# Fitting a minibinder to a helical face of Stigmatella CBS

The chemical problem at this site on CBS from Stigmatella was a mixed surface: a helix displaying small nonpolar side chains, bordered by charged residues and loops. A 64-residue minibinder had to cover the greasy part while accommodating polar groups that would otherwise be satisfied by water. Nothing here was measured; all structures and effects on binding were computed.

Target sequence: MKLSMVMNRDVTSIRPDQTLTDAAKHMRQQGFGLLPVCHVQKMIGLLTDRDIVFQAIAERLDPQQTPVSDILSEGPPRYAFEDDELATAARLMTEHGLPRLPVLDRHQNLVGMVSLKDVSREEPAMPSRTDTSLEELLAAPH

Starting binder: MSRLGDYPSAEFRRLVEELERLEEAEARGEYDPEGWRRLAERVVEYHADNPEAVAAYRRSQAQQ

Here is the predicted structure of the unmutated complex.
Amino acid sequence: MKLSMVMNRDVTSIRPDQTLTDAAKHMRQQGFGLLPVCHVQKMIGLLTDRDIVFQAIAERLDPQQTPVSDILSEGPPRYAFEDDELATAARLMTEHGLPRLPVLDRHQNLVGMVSLKDVSREEPAMPSRTDTSLEELLAAPH
Amino acid sequence: MSRLGDYPSAEFRRLVEELERLEEAEARGEYDPEGWRRLAERVVEYHADNPEAVAAYRRSQAQQ
């Protein structure tokens, strides 16, 4: 089964020139603390609630004045393709401790998002191992 | 004493203490994803309610 068949297509992203305050509002609205950062539809990074907390507390940056681009991590963000199999995405998420994973098309456009819960629920022969792994993944979002 | 140093206010100190609580809980295997998201909201609200407190602190640190 491919990710395109189960992924959530209603994905909020943020532009790199938007602020950490904007990002926190999106995270509040969607109910979880992961936000793809996109430039002209292309995903260039991922922002987490932990990133906002650390920058505003440890670095004492003002979230209303700090663009996402100022704090975005170096290196490629993790993602899956919409034509990847559910099992491939579940393995990637388990290996890297990712409770959620952005989904791209083959042109690198953001087209959806999956959670490990959704990917595990759609795998018919998957035993109870995901209950343990899922709890660990949800508790360690990076 | 907190590892994050001086605080601009008692309210900011409480945010630092919550961050430390969440980090210590994770070191024990007690993960709280909702706690992280709510702390991010509280931090944003703090700065909106106290726009000069952190800016004044940062200016004083930059002069040292």

Each mutant was compared with the baseline, meaning the best design up to that point.

## The edges of the site

The first mutation was binder Tyr31 to Arg, in a loop where the ring lay against the target's Ala139 and Ala140. Predicted affinity turned out lower. The arginine only grazed target Pro99, and its charged tip was probably a poor substitute for a flat ring over small nonpolar residues.

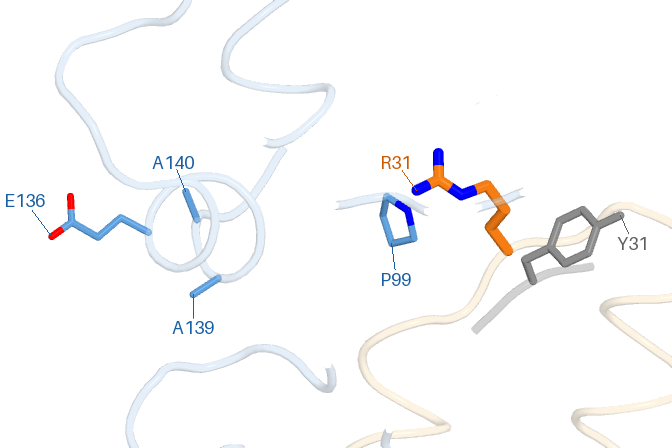
Tyr31 to Arg near target Pro99, Ala139 and Ala140, with the old side chain gray, the new one orange and target residues blue. Here and below, any dashes link polar atoms that lie close in one sampled model; only those that persist from model to model count as bonds in the text.

Binder Glu26 to Gln altered a helix 1 residue that formed a salt bridge with target Arg50. This mutant was predicted to bind far less avidly, and no reliable bound arrangement emerged. Glutamine keeps the shape but drops the charge, which suggested that the ion pair mattered.

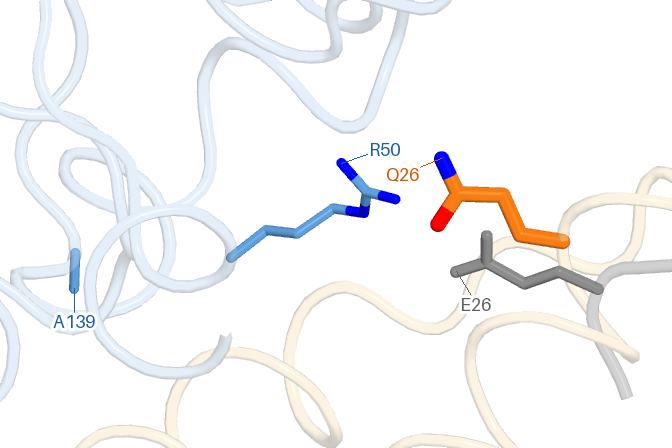
Glu26 to Gln, with target Arg50 and Ala139.

Binder Leu4 to Phe enlarged a loop residue resting on target Ala58. The modelled result was essentially no change in binding. The phenylalanine also reached target Ile57, its backbone hydrogen-bonded to Arg60, and binder His47 gained a hydrogen bond to the target's Ala56 backbone. These additions brought no clear benefit, so Leu4 stayed.

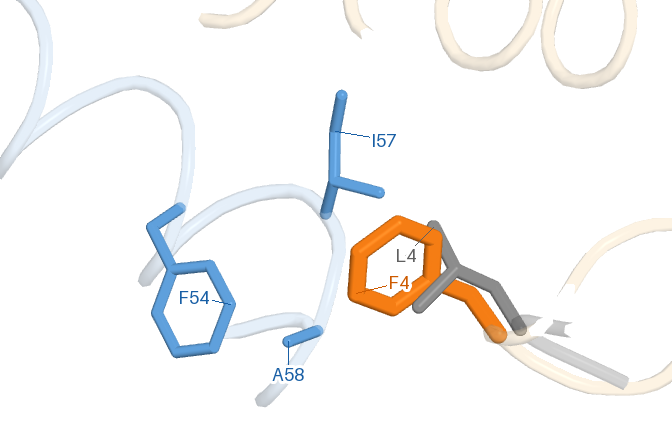
Leu4 to Phe, with target Phe54, Ile57 and Ala58.

## Over the target's Val53

Binder Leu19 to Val shortened a helix 1 side chain covering target Val53 and Ile57. Computed affinity came out far lower. Valine met target Phe54 instead, and although the His47 hydrogen bond appeared again, it apparently could not make up for the lost coverage.

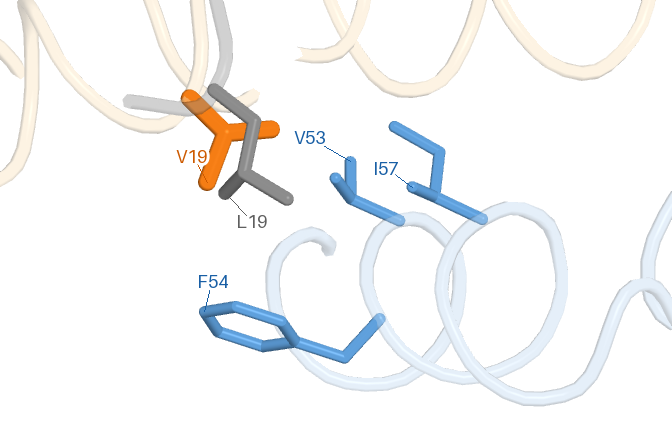
Leu19 to Val, with target Val53, Phe54 and Ile57.

In helix 2, binder Leu39 to Met replaced another partner of target Val53. The binder was now expected to hold the target much more weakly. Methionine still touched Val53, while binder Val44 lost target Ala24. That small difference hardly explained so large a drop.

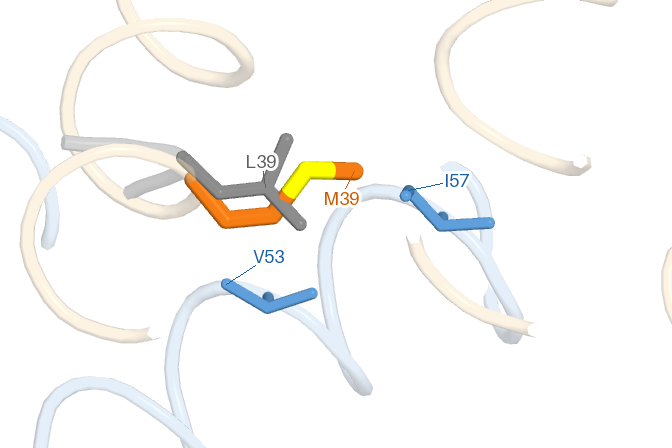
Leu39 to Met, with target Val53 and Ile57.

Binder Trp36 to Leu removed a helix 2 ring that leaned on target Arg50 and Val53. The predicted result was a severe loss of binding, with no trustworthy placement of the binder. Leucine, short and forked, may have been unable to span that surface.

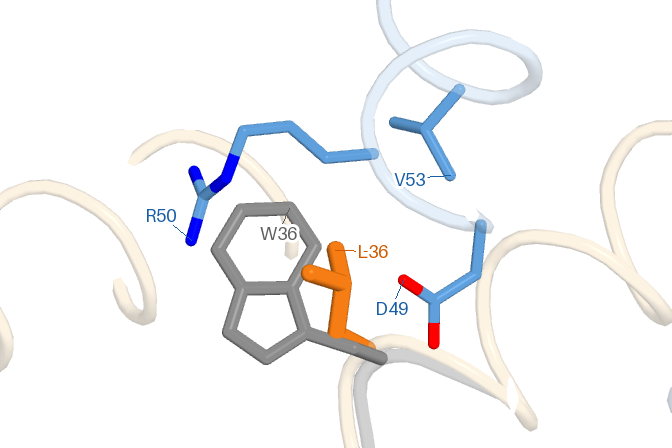
Trp36 to Leu, with target Asp49, Arg50 and Val53.

## Around the target's Ala56 and Arg60

Binder Asp6 to Leu changed a loop residue whose backbone hydrogen-bonded to target Arg60. Affinity was predicted to fall. Leucine merely brushed Arg60 and the bond was gone, though His47 again bonded to target Ala56. Aspartate may have suited the loop's shape or the nearby positive charge better.

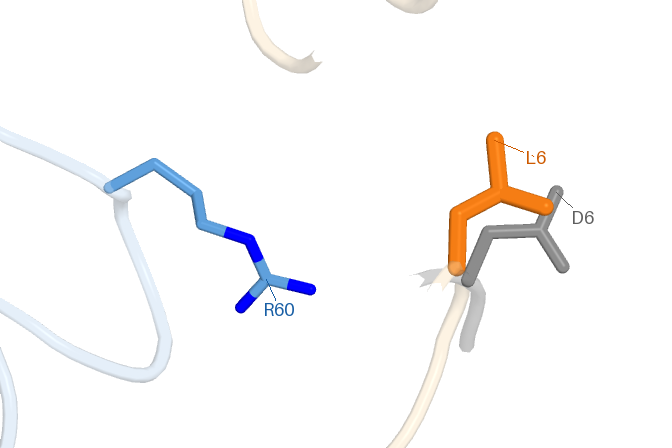
Asp6 to Leu, with target Arg60.

Binder Val43 to Trp put a large ring where helix 2 sat against target Ala56 and Ile57. Modelled binding was far less avid, and the complex could not be predicted with confidence. Most likely the closely apposed helices left no room for it.

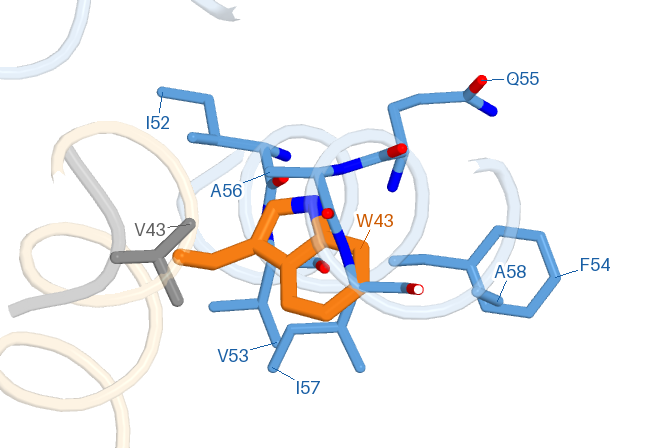
Val43 to Trp, laid onto the baseline's pose, with target residues Ile52 to Ala58.

One turn along, binder His47 to Tyr replaced a ring touching target Pro63. The prediction was an improvement in binding, and this mutant became the baseline. Tyrosine hydrogen-bonded to the target's Ala56 backbone and nestled against Ala56, Arg60, Leu61, Asp62 and Pro63, while binder Val44 lost target Ala24. Histidine had made a similar bond in other mutants without a net gain, so the fuller contact with the loop probably contributed.

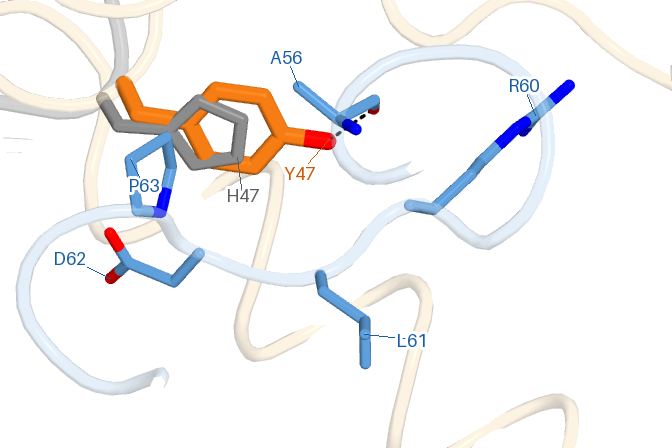
His47 to Tyr, with target Ala56, Arg60, Leu61, Asp62 and Pro63.

## Along binder helix 2

With Tyr47 in place, binder Pro33 to Leu changed a residue at the start of helix 2 that only skimmed target Asp49. Predicted affinity turned out far lower, with no dependable docking arrangement. So light a contact did not explain this; proline may instead have helped set the start of the helix.

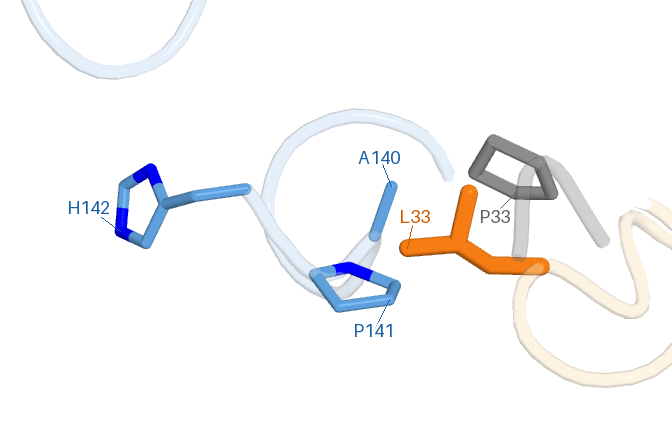
Pro33 to Leu, laid onto the baseline's pose, with target Ala140, Pro141 and His142.

Binder Leu39 to Tyr revisited the side chain resting on target Val53. This mutant was expected to bind much less avidly, and its position on the target was uncertain. Since both flexible methionine and bulky tyrosine fared badly, the space seemed to call for leucine's particular shape.

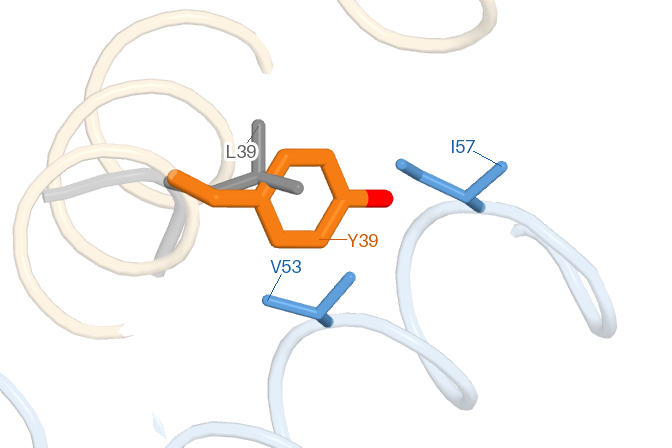
Leu39 to Tyr, laid onto the baseline's pose, with target Val53 and Ile57.

Binder Val43 to Ile added just one carbon against target Ala56 and Ile57. The computed result was a large loss of binding. Isoleucine kept Ile57 but traded Ala56 for Val53. Together with the tryptophan mutant, this suggested a tight size limit.

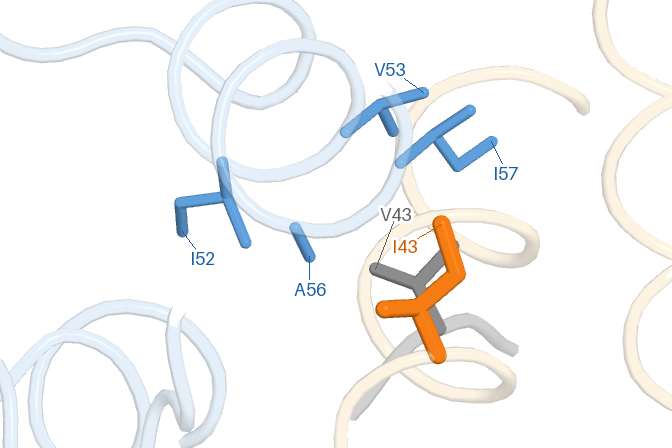
Val43 to Ile, with target Ile52, Val53, Ala56 and Ile57.

Binder Tyr47 to Leu removed the ring that bonded to target Ala56 and lined the loop from Arg60 to Pro63. Modelled affinity dropped sharply. Leucine only grazed target Thr21, Ile52, Ala56 and Pro63, and the binder shifted. Its Val43 and Val44 picked up contacts, but its Trp36 lost target Val53 and its Arg37 lost Gly31 and Phe32. A ring able to donate a hydrogen bond apparently helped hold the helix in register.

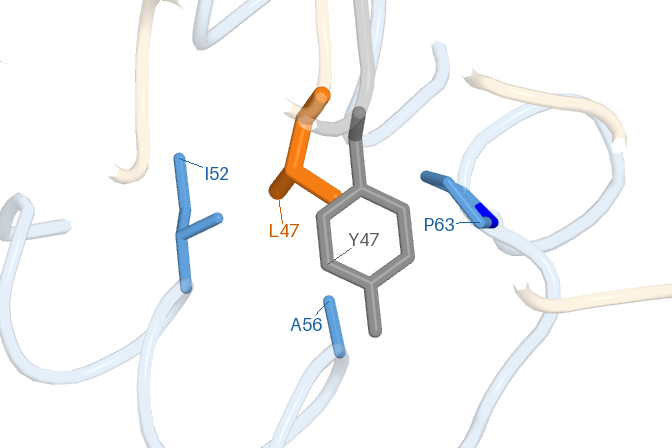
Tyr47 to Leu, with the old binder laid onto the new pose beside target Ile52, Ala56 and Pro63.

Binder Trp36 to Met replaced the ring that, in this baseline, touched target Arg50, Val53 and Phe54. The binder was predicted to bind more avidly, so Met36 joined Tyr47 in the baseline. Methionine kept Arg50 and Val53, gave up Phe54 and reached Asp49. Its unbranched chain could plausibly follow the surface as leucine could not, although leucine had been tried before Tyr47 was introduced.

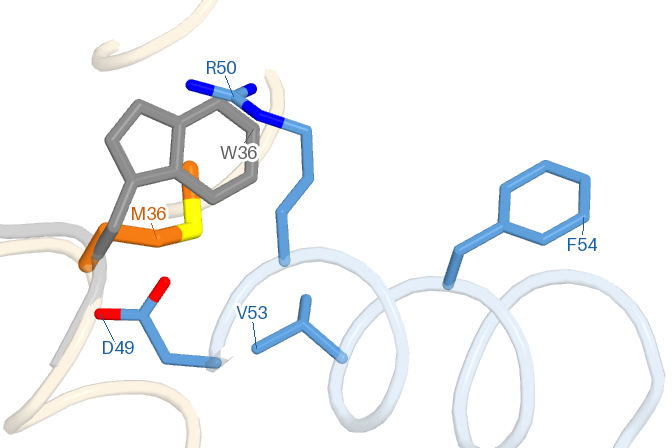
Trp36 to Met, with target Asp49, Arg50, Val53 and Phe54.

## Beside the target's Ile57 and Asp49

Binder Val16 to Ala trimmed a helix 1 residue in marginal contact with target Ile57. Predicted binding stayed about the same, and Val16 was retained. Alanine was equally marginal, and the contacts gained and lost elsewhere seemed to cancel, as might be expected for a peripheral position.

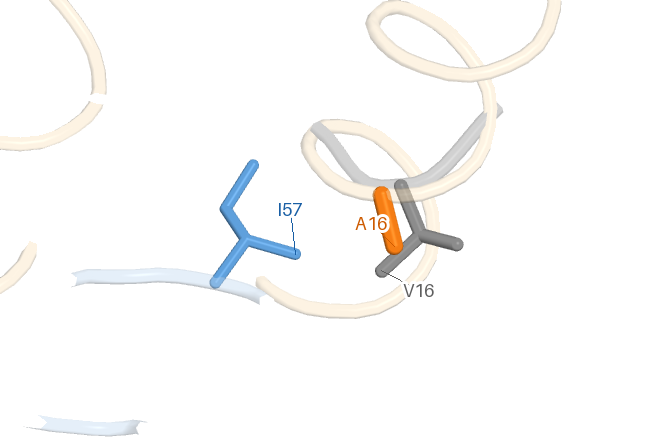
Val16 to Ala, with target Ile57.

Binder Arg37 to Tyr changed a helix 2 residue that lay across target Met27, Gly31 and Phe32 and hydrogen-bonded to Asp49 through its backbone. Computed affinity turned out lower. Tyrosine kept all of this and added packing against target Arg28 and Asp49; binder Glu41 gained a salt bridge to Arg28, while binder Ala40 lost Asp49. The contacts did not explain the decline, but losing a positive charge near Asp49 might have.

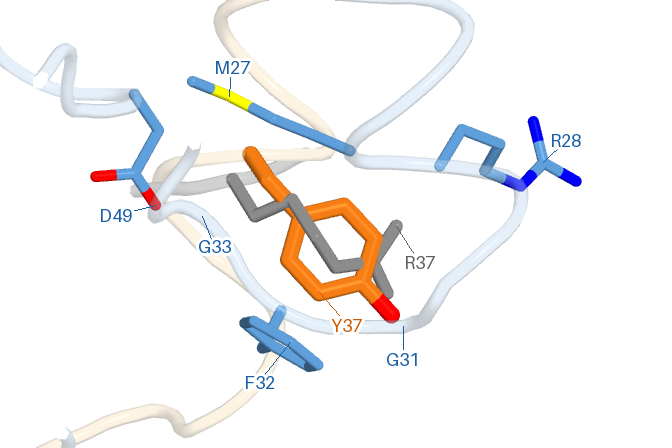
Arg37 to Tyr, with target Met27, Arg28, Gly31, Phe32 and Asp49.

Binder Arg37 to Glu reversed the charge of that same side chain over target Met27, Gly31 and Phe32. The mutant was expected to bind far less avidly. Of that residue's contacts only the backbone bond to Asp49 survived, the binder shifted, and its Ala40 lost target Ile52. Shorter reach and repulsion from Asp49 were both likely contributors.

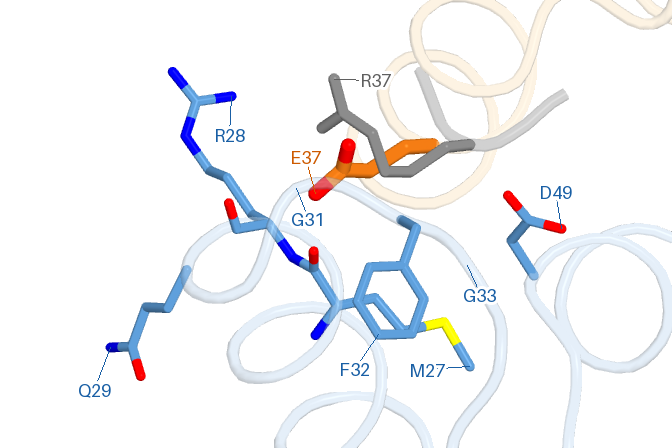
Arg37 to Glu, with target Met27, Gly31, Phe32 and Asp49.

Binder Met36 to Asp placed a short acid where methionine lay along target Asp49, Arg50 and Val53. The predicted result was a major loss of binding, with no credible bound model. Despite the nearby Arg50, a carboxylate probably could neither cover Val53 nor sit comfortably beside Asp49.

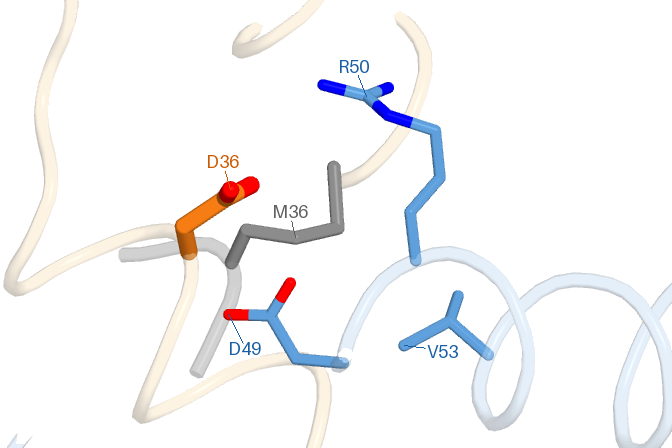
Met36 to Asp, laid onto the baseline's pose, with target Asp49, Arg50 and Val53.

## The whole interface

The best design carried His47 to Tyr and Trp36 to Met. It was predicted to bind far better than the starting binder, and its interface was modelled with confidence.

Final binder: MSRLGDYPSAEFRRLVEELERLEEAEARGEYDPEGMRRLAERVVEYYADNPEAVAAYRRSQAQQ

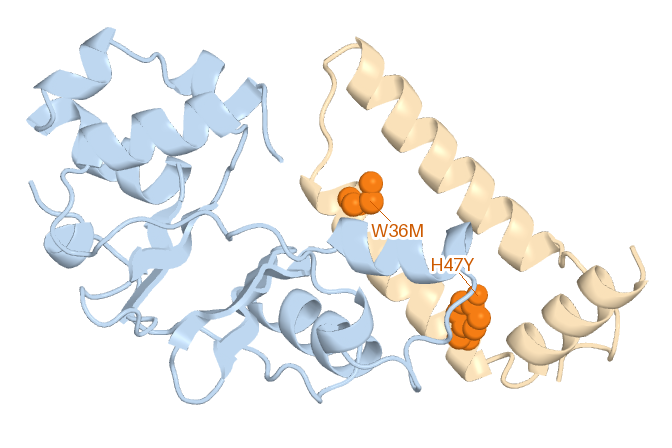
The final complex, with the target pale blue, the binder pale orange and the side chains that differ from the start as orange spheres.

For this target, the predictions favored a closely fitted nonpolar core over its Val53, Ala56 and Ile57, supplied by leucines at binder positions 19 and 39 and valine at 43. Binder position 36 did best with a long, unbranched methionine along target Asp49, Arg50 and Val53, and position 47 with a tyrosine bonding to the target's Ala56 backbone and lying against the loop beyond it.

Around that core, they favored binder Glu26 opposite target Arg50, binder Arg37 across target Met27, Gly31 and Phe32, and binder Tyr31 over target Ala139 and Ala140, along with keeping the binder's Asp6 and Pro33. Binder positions 4 and 16 tolerated the changes tried. The predictions argued against extra bulk at 43, reshaping 19 or 39, leucine at 36 or 47, neutralizing 26, and acids at 36 or 37.